# Mutations in an antibody Fv against a methyltransferase DNA-binding domain protein

The target was a methylated-DNA-[protein]-cysteine S-methyltransferase DNA binding domain-containing protein from the Terrabacteria group.

Target sequence: MDLIGGQRQGRESRIPGIIERIRSIPRGCVQTYGGIDPEAPRLVGRVLATTHLGLPWHRVVRADGTIPKGVVQRRLLAKEGVPMHGDRVDLDRARAQDPRRPRQTPTHA

Starting Fv, numbered sequentially along each chain: VH: QVQLVQSGAEVKKPGASVKVSCKAFGYTSDLYSVHWVRQAPGQGLEWVGWIDFFFGFTNYAQKFQGRVTMTRDTSISTAYMELSRLRSDDTAVYYCARLNSPPGESTIWGQGTMVTVSS VL: DIQMTQSPSSVSASVGDRVTIACRASESVEYYFNWYQQRPGKAPQLLIYAGEFLKSGVPSRFSGSGSGTDFTLTINSLQPEDFATYYCQQTRSSRFTFGGGTKLEIK

Structure prediction before any mutation:
């Protein structure tokens, strides 16, 4: 799944699900590209780059918590109070729960 | 520099259709969306819809559902908007634009296409 | 669809003045909010995106603030080229909407 052009034809059926999972990320939480679609994380990136569907693109970060879209993304996450660990999102605290599992009670104040 | 060049002015009768083209020059990436925005004489901006140039997805403003069709031809970097069953209140300048991709800094507008609908 | 209400609809001002334009959304648009300038006879141009970030090349006398439902465009020390119509726009929903516009006229 490495080439963008090939994904246009063979993976378009995944796109509605990708959009819905991105749209479902709550304010103050994040998700990783692989968390949105483990089989097609690069397709997630292309959806975010080309689609103007009002998606909370700033809530999508890299697997190591780094922020792909620079100071604008960092500022928007800060406005939502997203937990940080240095220059990275604190994924243990900020990651949106898998939608196929029940929501868990937060463990801190 | 990227430019969006639109087709020329159109004069139409009520009930007809119009198809406006929007060709991108100077940058051939297909990772963008094309938006259509119209402006009646002396009036404000009205969003008509968009087409995702790479994937071909469309979304239309509710008032245009059933009357507008947006398409694109990636081989010639051209987007199209077709508006059917024209009425006199469809008289406007129709702009194509690449409106904000995340993070949102980049926009480029075509020069506009005047569509006049009159008896 | 999300309604965007601009105020005032027009304002008269002099070169050197400070002008503030407001835009209110019918529901929260968070930060998915832009300001555009349109000079007579020209296509609109982006000024501010994501509520507060200036587009490259826009003079620093322009600033944007707000989030959620209430947004403000401020122009400090008006210049002759600033006399234009200004539009807000939300991009929060998949169906974008513009405000009605604010015409800034020379006094």
């Amino acid at each position: 799944m490495d080439l963008i052009g090939g994904q246009r034809q063979g993976r378009e059926s995944r796109i509605p699900g990708i959009i819905e999972r991105i749209r479902s990320i709550p304010r103050g939480c994040v998700q990783t590209y692989g968390g949105i679609d483990p089989e097609a994380p690069r397709l997630v990136g292309r959806v975010l780059a080309t689609t103007h569907l009002g998606l909370p693109w700033h809530r999508v970060v890299r697997a190591d918590g780094t922020i792909p879209k620079g100071v604008v993304q960092r500022r928007l996450l800060a406005k939502e109070g997203v937990p940080m660990h240095g220059d990275r999102v604190d994924l243990d605290r900020a990651r949106a729960q898998d939608p196929r599992r029940p929501r868990q009670t937060p463990t801190h104040a | 520099q990227v430019q969006l060049v639109q087709s020329g002015a159109e004069v139409k009768k009520p009930g007809a259709s119009v198809k406006v083209s929007c060709k991108a020059f100077g940058y051939t990436s297909d990772l963008y969306s094309v938006h259509w925005v119209r402006q009646a004489p002396g009036q404000g901006l009205e969003w008509v819809g968009w087409i995702d140039f790479f994937f071909g997805f469309t979304n239309y403003a509710q008032k245009f559902q059933g009357r507008v069709t947006m398409t694109r031809d990636t081989s010639i970097s051209t987007a199209y908007m077709e508006l059917s069953r024209l009425r006199s209140d469809d008289t406007a300048v129709y702009y194509c634009a690449r409106l904000n991709s995340p993070p949102g800094e980049s926009t480029i507008w075509g020069q506009g296409t005047m569509v006049t609908v009159s008896s | 669809d999300i309604q965007m209400t601009q105020s005032p609809s027009s304002v008269s001002a002099s070169v050197g003045d400070r002008v503030t334009i407001a835009c209110r959304a019918s529901e929260s648009v968070e930060y998915y909010f832009n300001w555009y300038q349109q000079r007579p006879g020209k296509a609109p141009q982006l000024l501010i995106y994501a509520g507060e970030f200036l587009k490259s090349g826009v003079p620093s006398r322009f600033s944007g603030s707000g989030s959620g439902t209430d947004f403000t465009l401020t122009i400090n020390s008006l210049q002759p080229e600033d006399f234009a119509t200004y539009y807000c726009q939300q991009t929060r929903s998949s169906r974008f909407t513009f405000g009605g516009g604010t015409k800034l006229e020379i006094k």

All structures and binding outcomes here were predicted from computed models of the interface, and none was measured.

## VH F54E + F57L

The first candidate, VH F54E + F57L in CDR-H2, was predicted to be tolerated, finishing about level with the starting design. VH F54 had rested against target R8 and R46, whereas the glutamate formed salt bridges with target R11 and R46. Neither residue at VH 57 kept a steady contact. Charge pairing may have made up for the lost aromatic packing on this arginine-rich patch. The starting design remained the baseline.

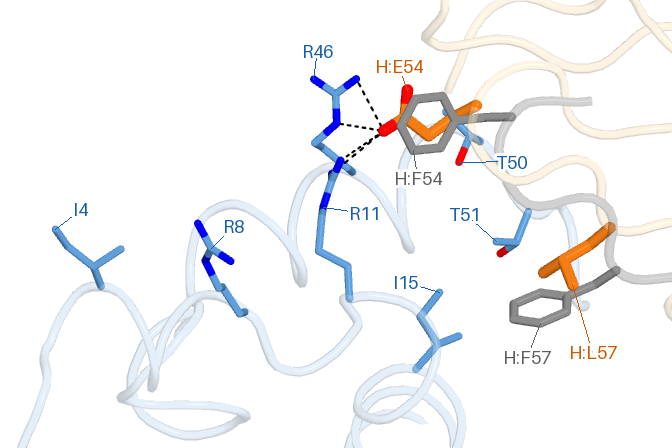
VH F54E + F57L near target R8, R11, I15 and R46, with old side chains in gray, new ones in orange and target residues in blue. Only one of the repeated predictions is pictured each time, with dashes for its possible hydrogen bonds; some don't hold up in repeat predictions, and the text doesn't count them.

## VH L99G + P103K

The CDR-H3 pair VH L99G + P103K was strongly disfavored by the calculation and was dropped. VH P103 had lain against target W57 and V72, while VH L99 had no consistent partner on the target. The mutant could not be placed reliably, so its contacts were unknown. Adding a glycine and removing a proline could each have loosened the loop, and lysine may have suited the nonpolar patch poorly.

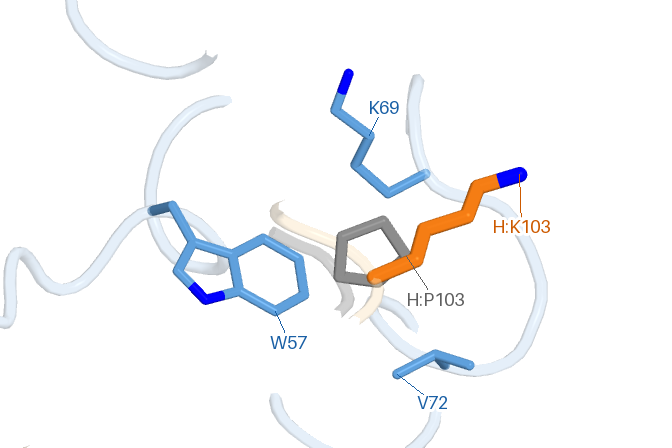
VH P103K beside target W57, K69 and V72.

## VH D52S

VH D52S, in CDR-H2, was superior to the baseline by the score. The aspartate had only grazed target T50, but the serine settled against it. Elsewhere, VH W50 gained packing with target T51, and VH S101 met target A49 and hydrogen-bonded to target K69. A small, neutral side chain probably allowed a closer fit without the cost of burying a charge. This candidate became the baseline.

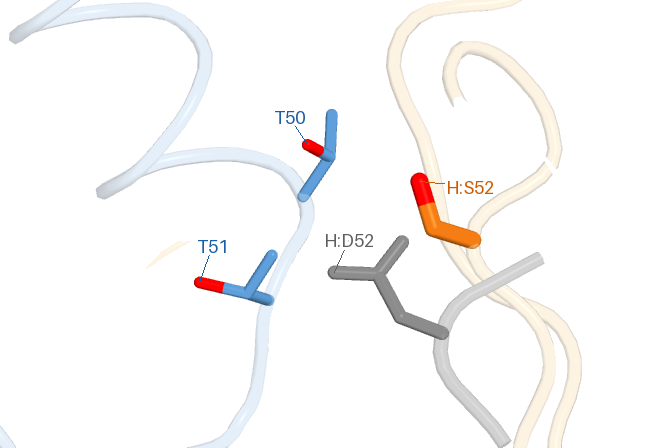
VH D52S next to target T50 and T51.

## VH Y32N + VL F53Y

Combining VH Y32N in CDR-H1 with VL F53Y in CDR-L2 was predicted to be highly damaging. The asparagine packed against target A49 and T50, where the tyrosine had merely brushed T50. However, VH L31 lost target R46 and T50, and VH S52 also lost T50. VL Y53 kept the phenylalanine's contacts with target V72 and R75. The disturbance around T50 was a plausible cause, though neither mutation was tested alone. Neither was kept.

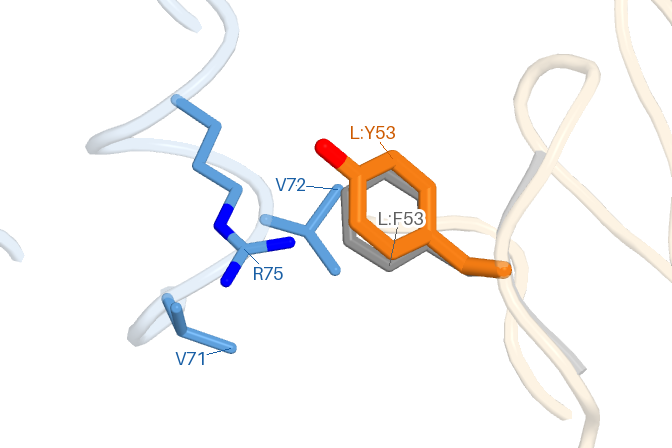
VL F53Y with target V71, V72 and R75.

## VH F57L + L99K

The calculation favored VH F57L + L99K, in CDR-H2 and CDR-H3, and both mutations entered the baseline. Their own contacts explained little. VH F57 had by now packed against target I15, whereas the leucine only skimmed I15 and T51, and VH K99 lay against target H52 as the leucine there had.

Farther away, VH P102 gained packing with target H52 but gave up a backbone hydrogen bond to target K69. VL Y31 gained a hydrogen bond to target E80, and VL Y32 left target W57. The benefit may have come from a small resettling of the loops, and it could not be assigned to either mutation.

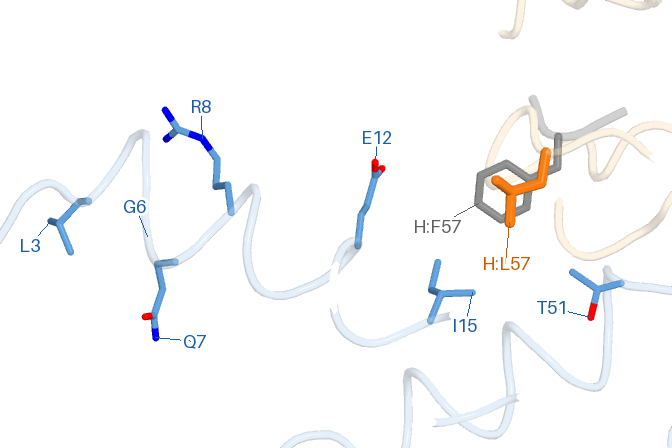
VH F57L among target residues including E12, I15 and T51.

## VH F54Q + F55I

The CDR-H2 candidate VH F54Q + F55I was inferior by the score and was set aside. VH F54 had packed against target R46, which the glutamine scarcely reached. VH F55 had spanned target I15, L43, R46 and V47, while isoleucine held only R46 and V47. Losing both rings probably left this patch less well covered, since a flat aromatic face suits both aliphatic residues and the side of an arginine.

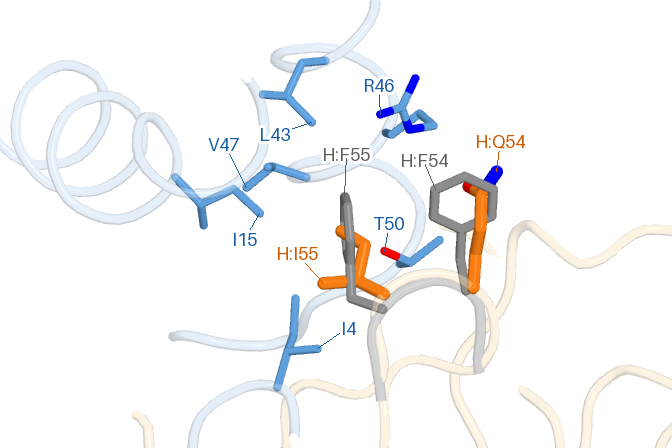
VH F54Q + F55I facing target I15, L43, R46 and V47.

## VL R92Y

In CDR-L3, VL R92Y was disfavored by the calculation, leaving the baseline unchanged. The arginine had made glancing contact with target G54, and the tyrosine did little more with L53 and G54. VH P102 regained its backbone hydrogen bond to target K69 but lost target H52. VH L31 also parted from target R46, and VL S94 from target L53. The ring seemed to shift other contacts without finding firm packing of its own.

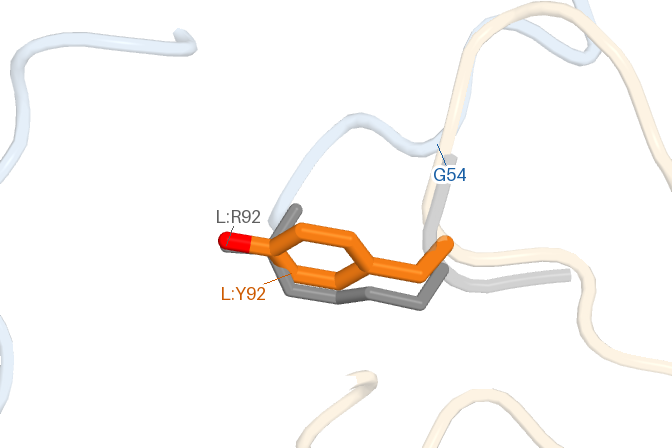
VL R92Y near target G54.

## VH S52L

VH S52L was far inferior to the baseline by the score and was discarded. The serine had both packed against and hydrogen-bonded to target T50, whereas the leucine lay against T51. Nearby in CDR-H2, VH W50 lost its packing with target T51 and H52 and its hydrogen bond to the H52 backbone. New contacts from VL E30, Y31 and Y32 to target R59, H58 and L55, respectively, did not compensate. The leucine was probably too bulky and wedged CDR-H2 away.

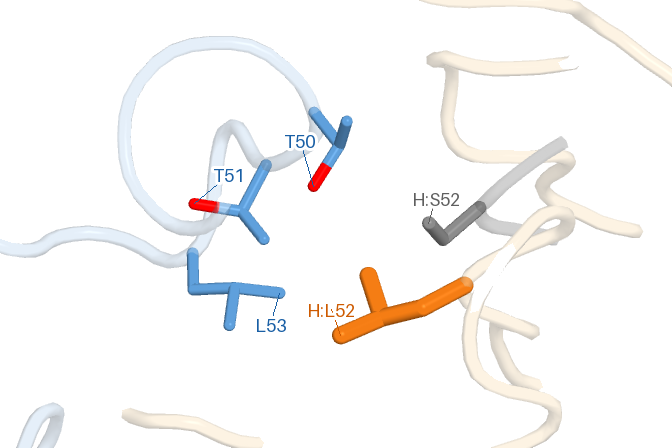
VH S52L alongside target T50, T51 and L53.

## VH F55Y

The mutation VH F55Y was predicted to be severely damaging and was not retained. Tyrosine kept target L43 and R46 but lost the phenylalanine's contacts with I15 and V47, and the hydrogen bond from VH S52 to target T50 disappeared. A VH P102 backbone hydrogen bond to target K69 and a VL E30 salt bridge to target R59 appeared. The added hydroxyl likely made the ring too long or too polar for this largely hydrophobic site.

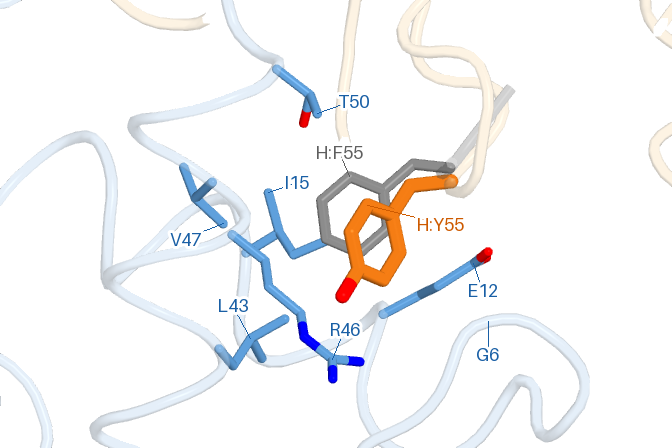
VH F55Y with target I15, L43, R46, V47 and T50.

## VH S52A

The calculation disfavored VH S52A, so serine stayed. Alanine still packed against target T50 but had no hydroxyl to bond with it. VH F54 lost target R46, and VL Y31 lost its hydrogen bond to target E80, while VH L31 reached target A49 and the VH P102 backbone bonded to target K69. Together with the aspartate and leucine results, this suggested that the position needed a small, uncharged side chain that could also hydrogen-bond.

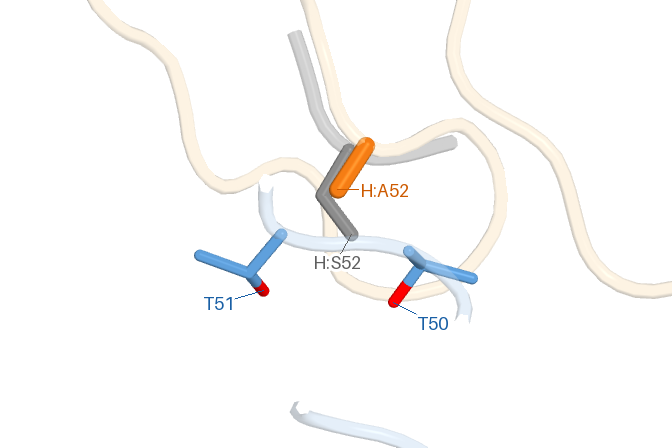
VH S52A beside target T50 and T51.

## VH F55E

By the score, VH F55E was greatly inferior, and the baseline stood. Of the phenylalanine's packing with target I15, L43, R46 and V47, only a faint touch on I15 survived. VH L31 lost target R46 and VH S52 lost its hydrogen bond to target T50, although VL E30 paired with target R59. Unlike glutamate at VH 54, this one formed no salt bridge with R46, which suggested that VH 55 served mainly to cover nonpolar surface.

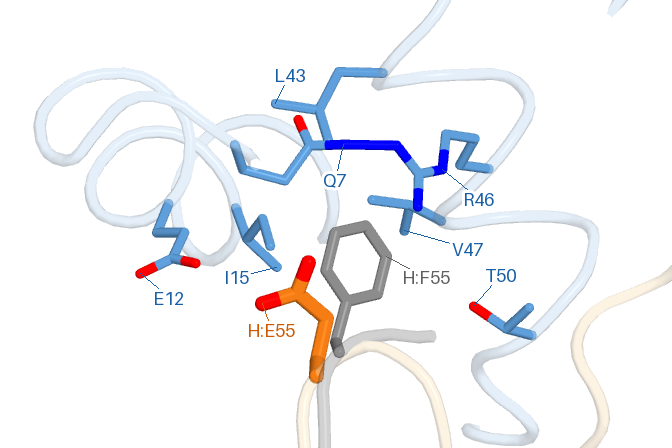
VH F55E opposite target E12, I15, L43, R46 and V47.

## VL Y31H

VL Y31H, in CDR-L1, was predicted to be advantageous and was carried into the baseline. The tyrosine had hydrogen-bonded to target R27 and E80 and packed against H58, L76 and K79, while histidine retained only L76. Its neighbor VL Y32, however, exchanged a hydrogen bond to target H58 for packing with target G54 and L55 and a hydrogen bond to the L55 backbone. The smaller ring may have let that neighbor sit better on the target loop, outweighing the direct contacts lost.

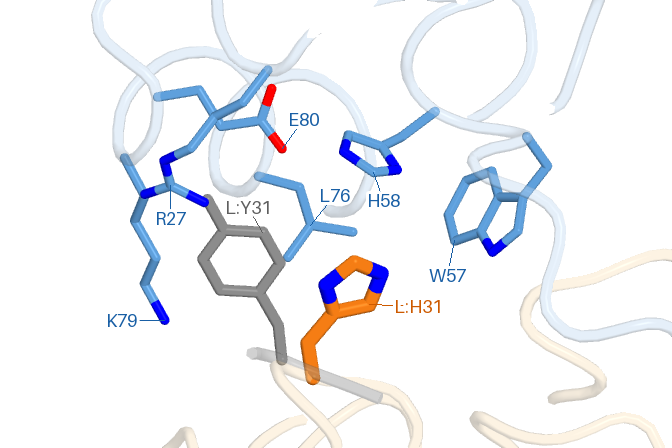
VL Y31H among target R27, H58, L76, K79 and E80.

## VH F54V + G104P

The candidate VH F54V + G104P was inferior to the new baseline by the score and was not adopted. In CDR-H2, valine leaned on target T50 instead of the phenylalanine's partner, R46. In CDR-H3, neither glycine nor proline engaged the target steadily. VH P102 gained target L48, but VH S101 lost target A49, and VL R92 lost a hydrogen bond to the backbone of target G54. Either the loss of R46 contact or a stiffened CDR-H3 could have been responsible.

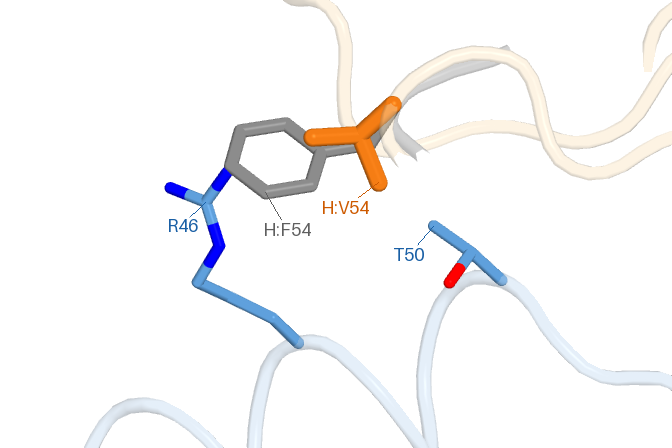
VH F54V near target R46 and T50.

## VH F55V + VL R92G

VH F55V + VL R92G was heavily disfavored by the calculation, and both mutations were dropped. VH F55 had covered target E12, I15, L43, R46 and V47, but valine hardly reached even I15. In CDR-L3, glycine removed the arginine's hydrogen bond to the backbone of target G54. VL Y32 also lost its packing with G54 and its bond to the target L55 backbone.

The VH N100 backbone gained a hydrogen bond to target H52, and VL E30 paired with target R59 while coming close to the like-charged target E80. The result matched the other replacements of VH F55, although the share due to each mutation was unresolved.

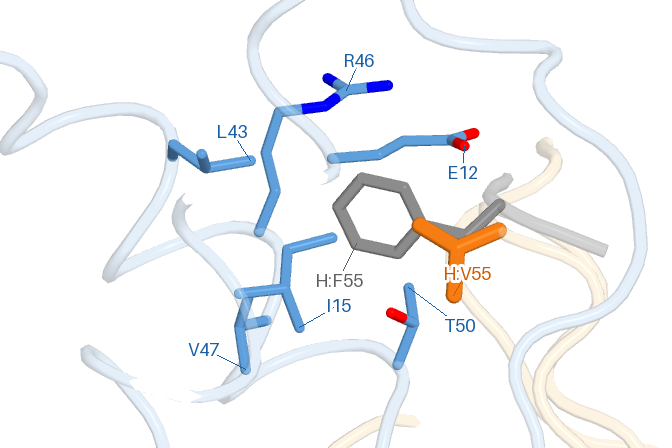
VH F55V facing target E12, I15, L43, R46 and V47.

## VH S33N

VH S33N, in CDR-H1, was predicted to be very damaging and was left out. The serine had hydrogen-bonded to target H52. Asparagine instead bonded to the backbone of target T50 and packed against T50 and H52. VH H35 and the VH N100 backbone picked up hydrogen bonds to target H52, but VH S52 lost both its bond and its packing with T50, and VH F55 lost target E12. The longer side chain appeared to displace VH S52 from its partner.

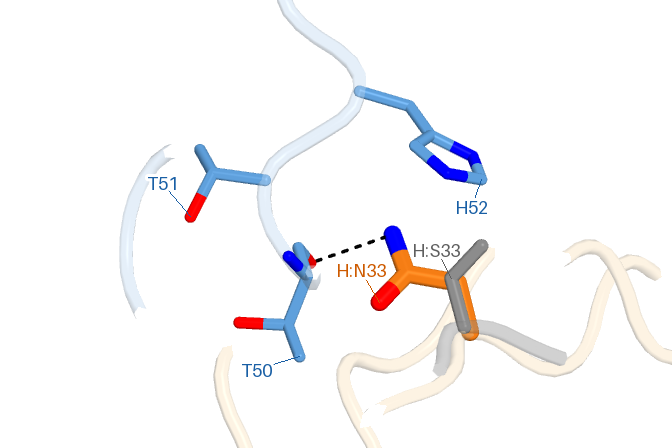
VH S33N next to target T50, T51 and H52.

## VH D52S + F57L + L99K + VL Y31H

The best design overall carried VH D52S + F57L + L99K + VL Y31H. It was far superior to the starting Fv by the score, and its interface was predicted with confidence.

Final Fv: VH: QVQLVQSGAEVKKPGASVKVSCKAFGYTSDLYSVHWVRQAPGQGLEWVGWISFFFGLTNYAQKFQGRVTMTRDTSISTAYMELSRLRSDDTAVYYCARKNSPPGESTIWGQGTMVTVSS VL: DIQMTQSPSSVSASVGDRVTIACRASESVEHYFNWYQQRPGKAPQLLIYAGEFLKSGVPSRFSGSGSGTDFTLTINSLQPEDFATYYCQQTRSSRFTFGGGTKLEIK

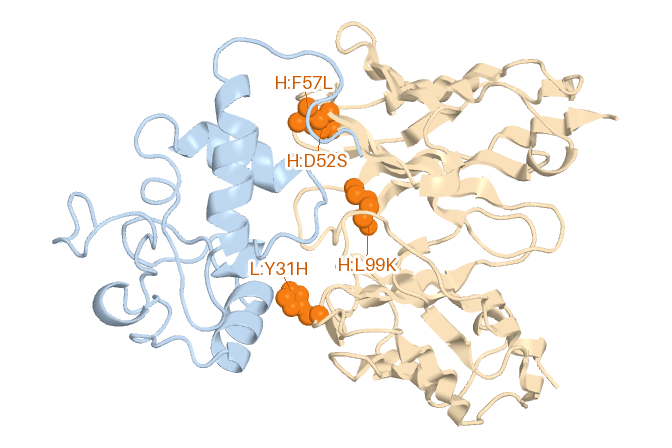
The final complex, with the target in pale blue, the Fv in pale orange and side chains that differ from the start as orange spheres.

## What the predictions favored for this target

The modeled interface centered on target T50 to L55. VH S33, H35, W50 and P102 and VL F96 surrounded target H52, VH S52 held target T50, and VL Y32 and R92 bonded to the target backbone at L55 and G54. The predictions favored small hydrogen-bonding serines at VH 33 and 52, and arginine at VL 92.

On one flank, they favored phenylalanine at VH 55 over target I15, L43, R46 and V47, with a VH 54 residue able to engage R46, either phenylalanine or possibly glutamate. On the other, VH P102 and P103 covered target W57, VL Y49 and F53 met target V72, and VL E52 paired with target R75 and K79, though none of these binder residues was tested alone. Histidine was preferred to tyrosine at VL 31, and VH L57 and K99 were favored as a pair.

The predictions argued against acidic charge, bulk or a missing hydroxyl at VH 52, asparagine at VH 33, and smaller or more polar residues at VH 55. Candidates that added glycine or added or removed proline in CDR-H3 also fared poorly, always alongside another mutation. New contacts were generally disfavored when they came at the expense of the fit around target T50 and H52.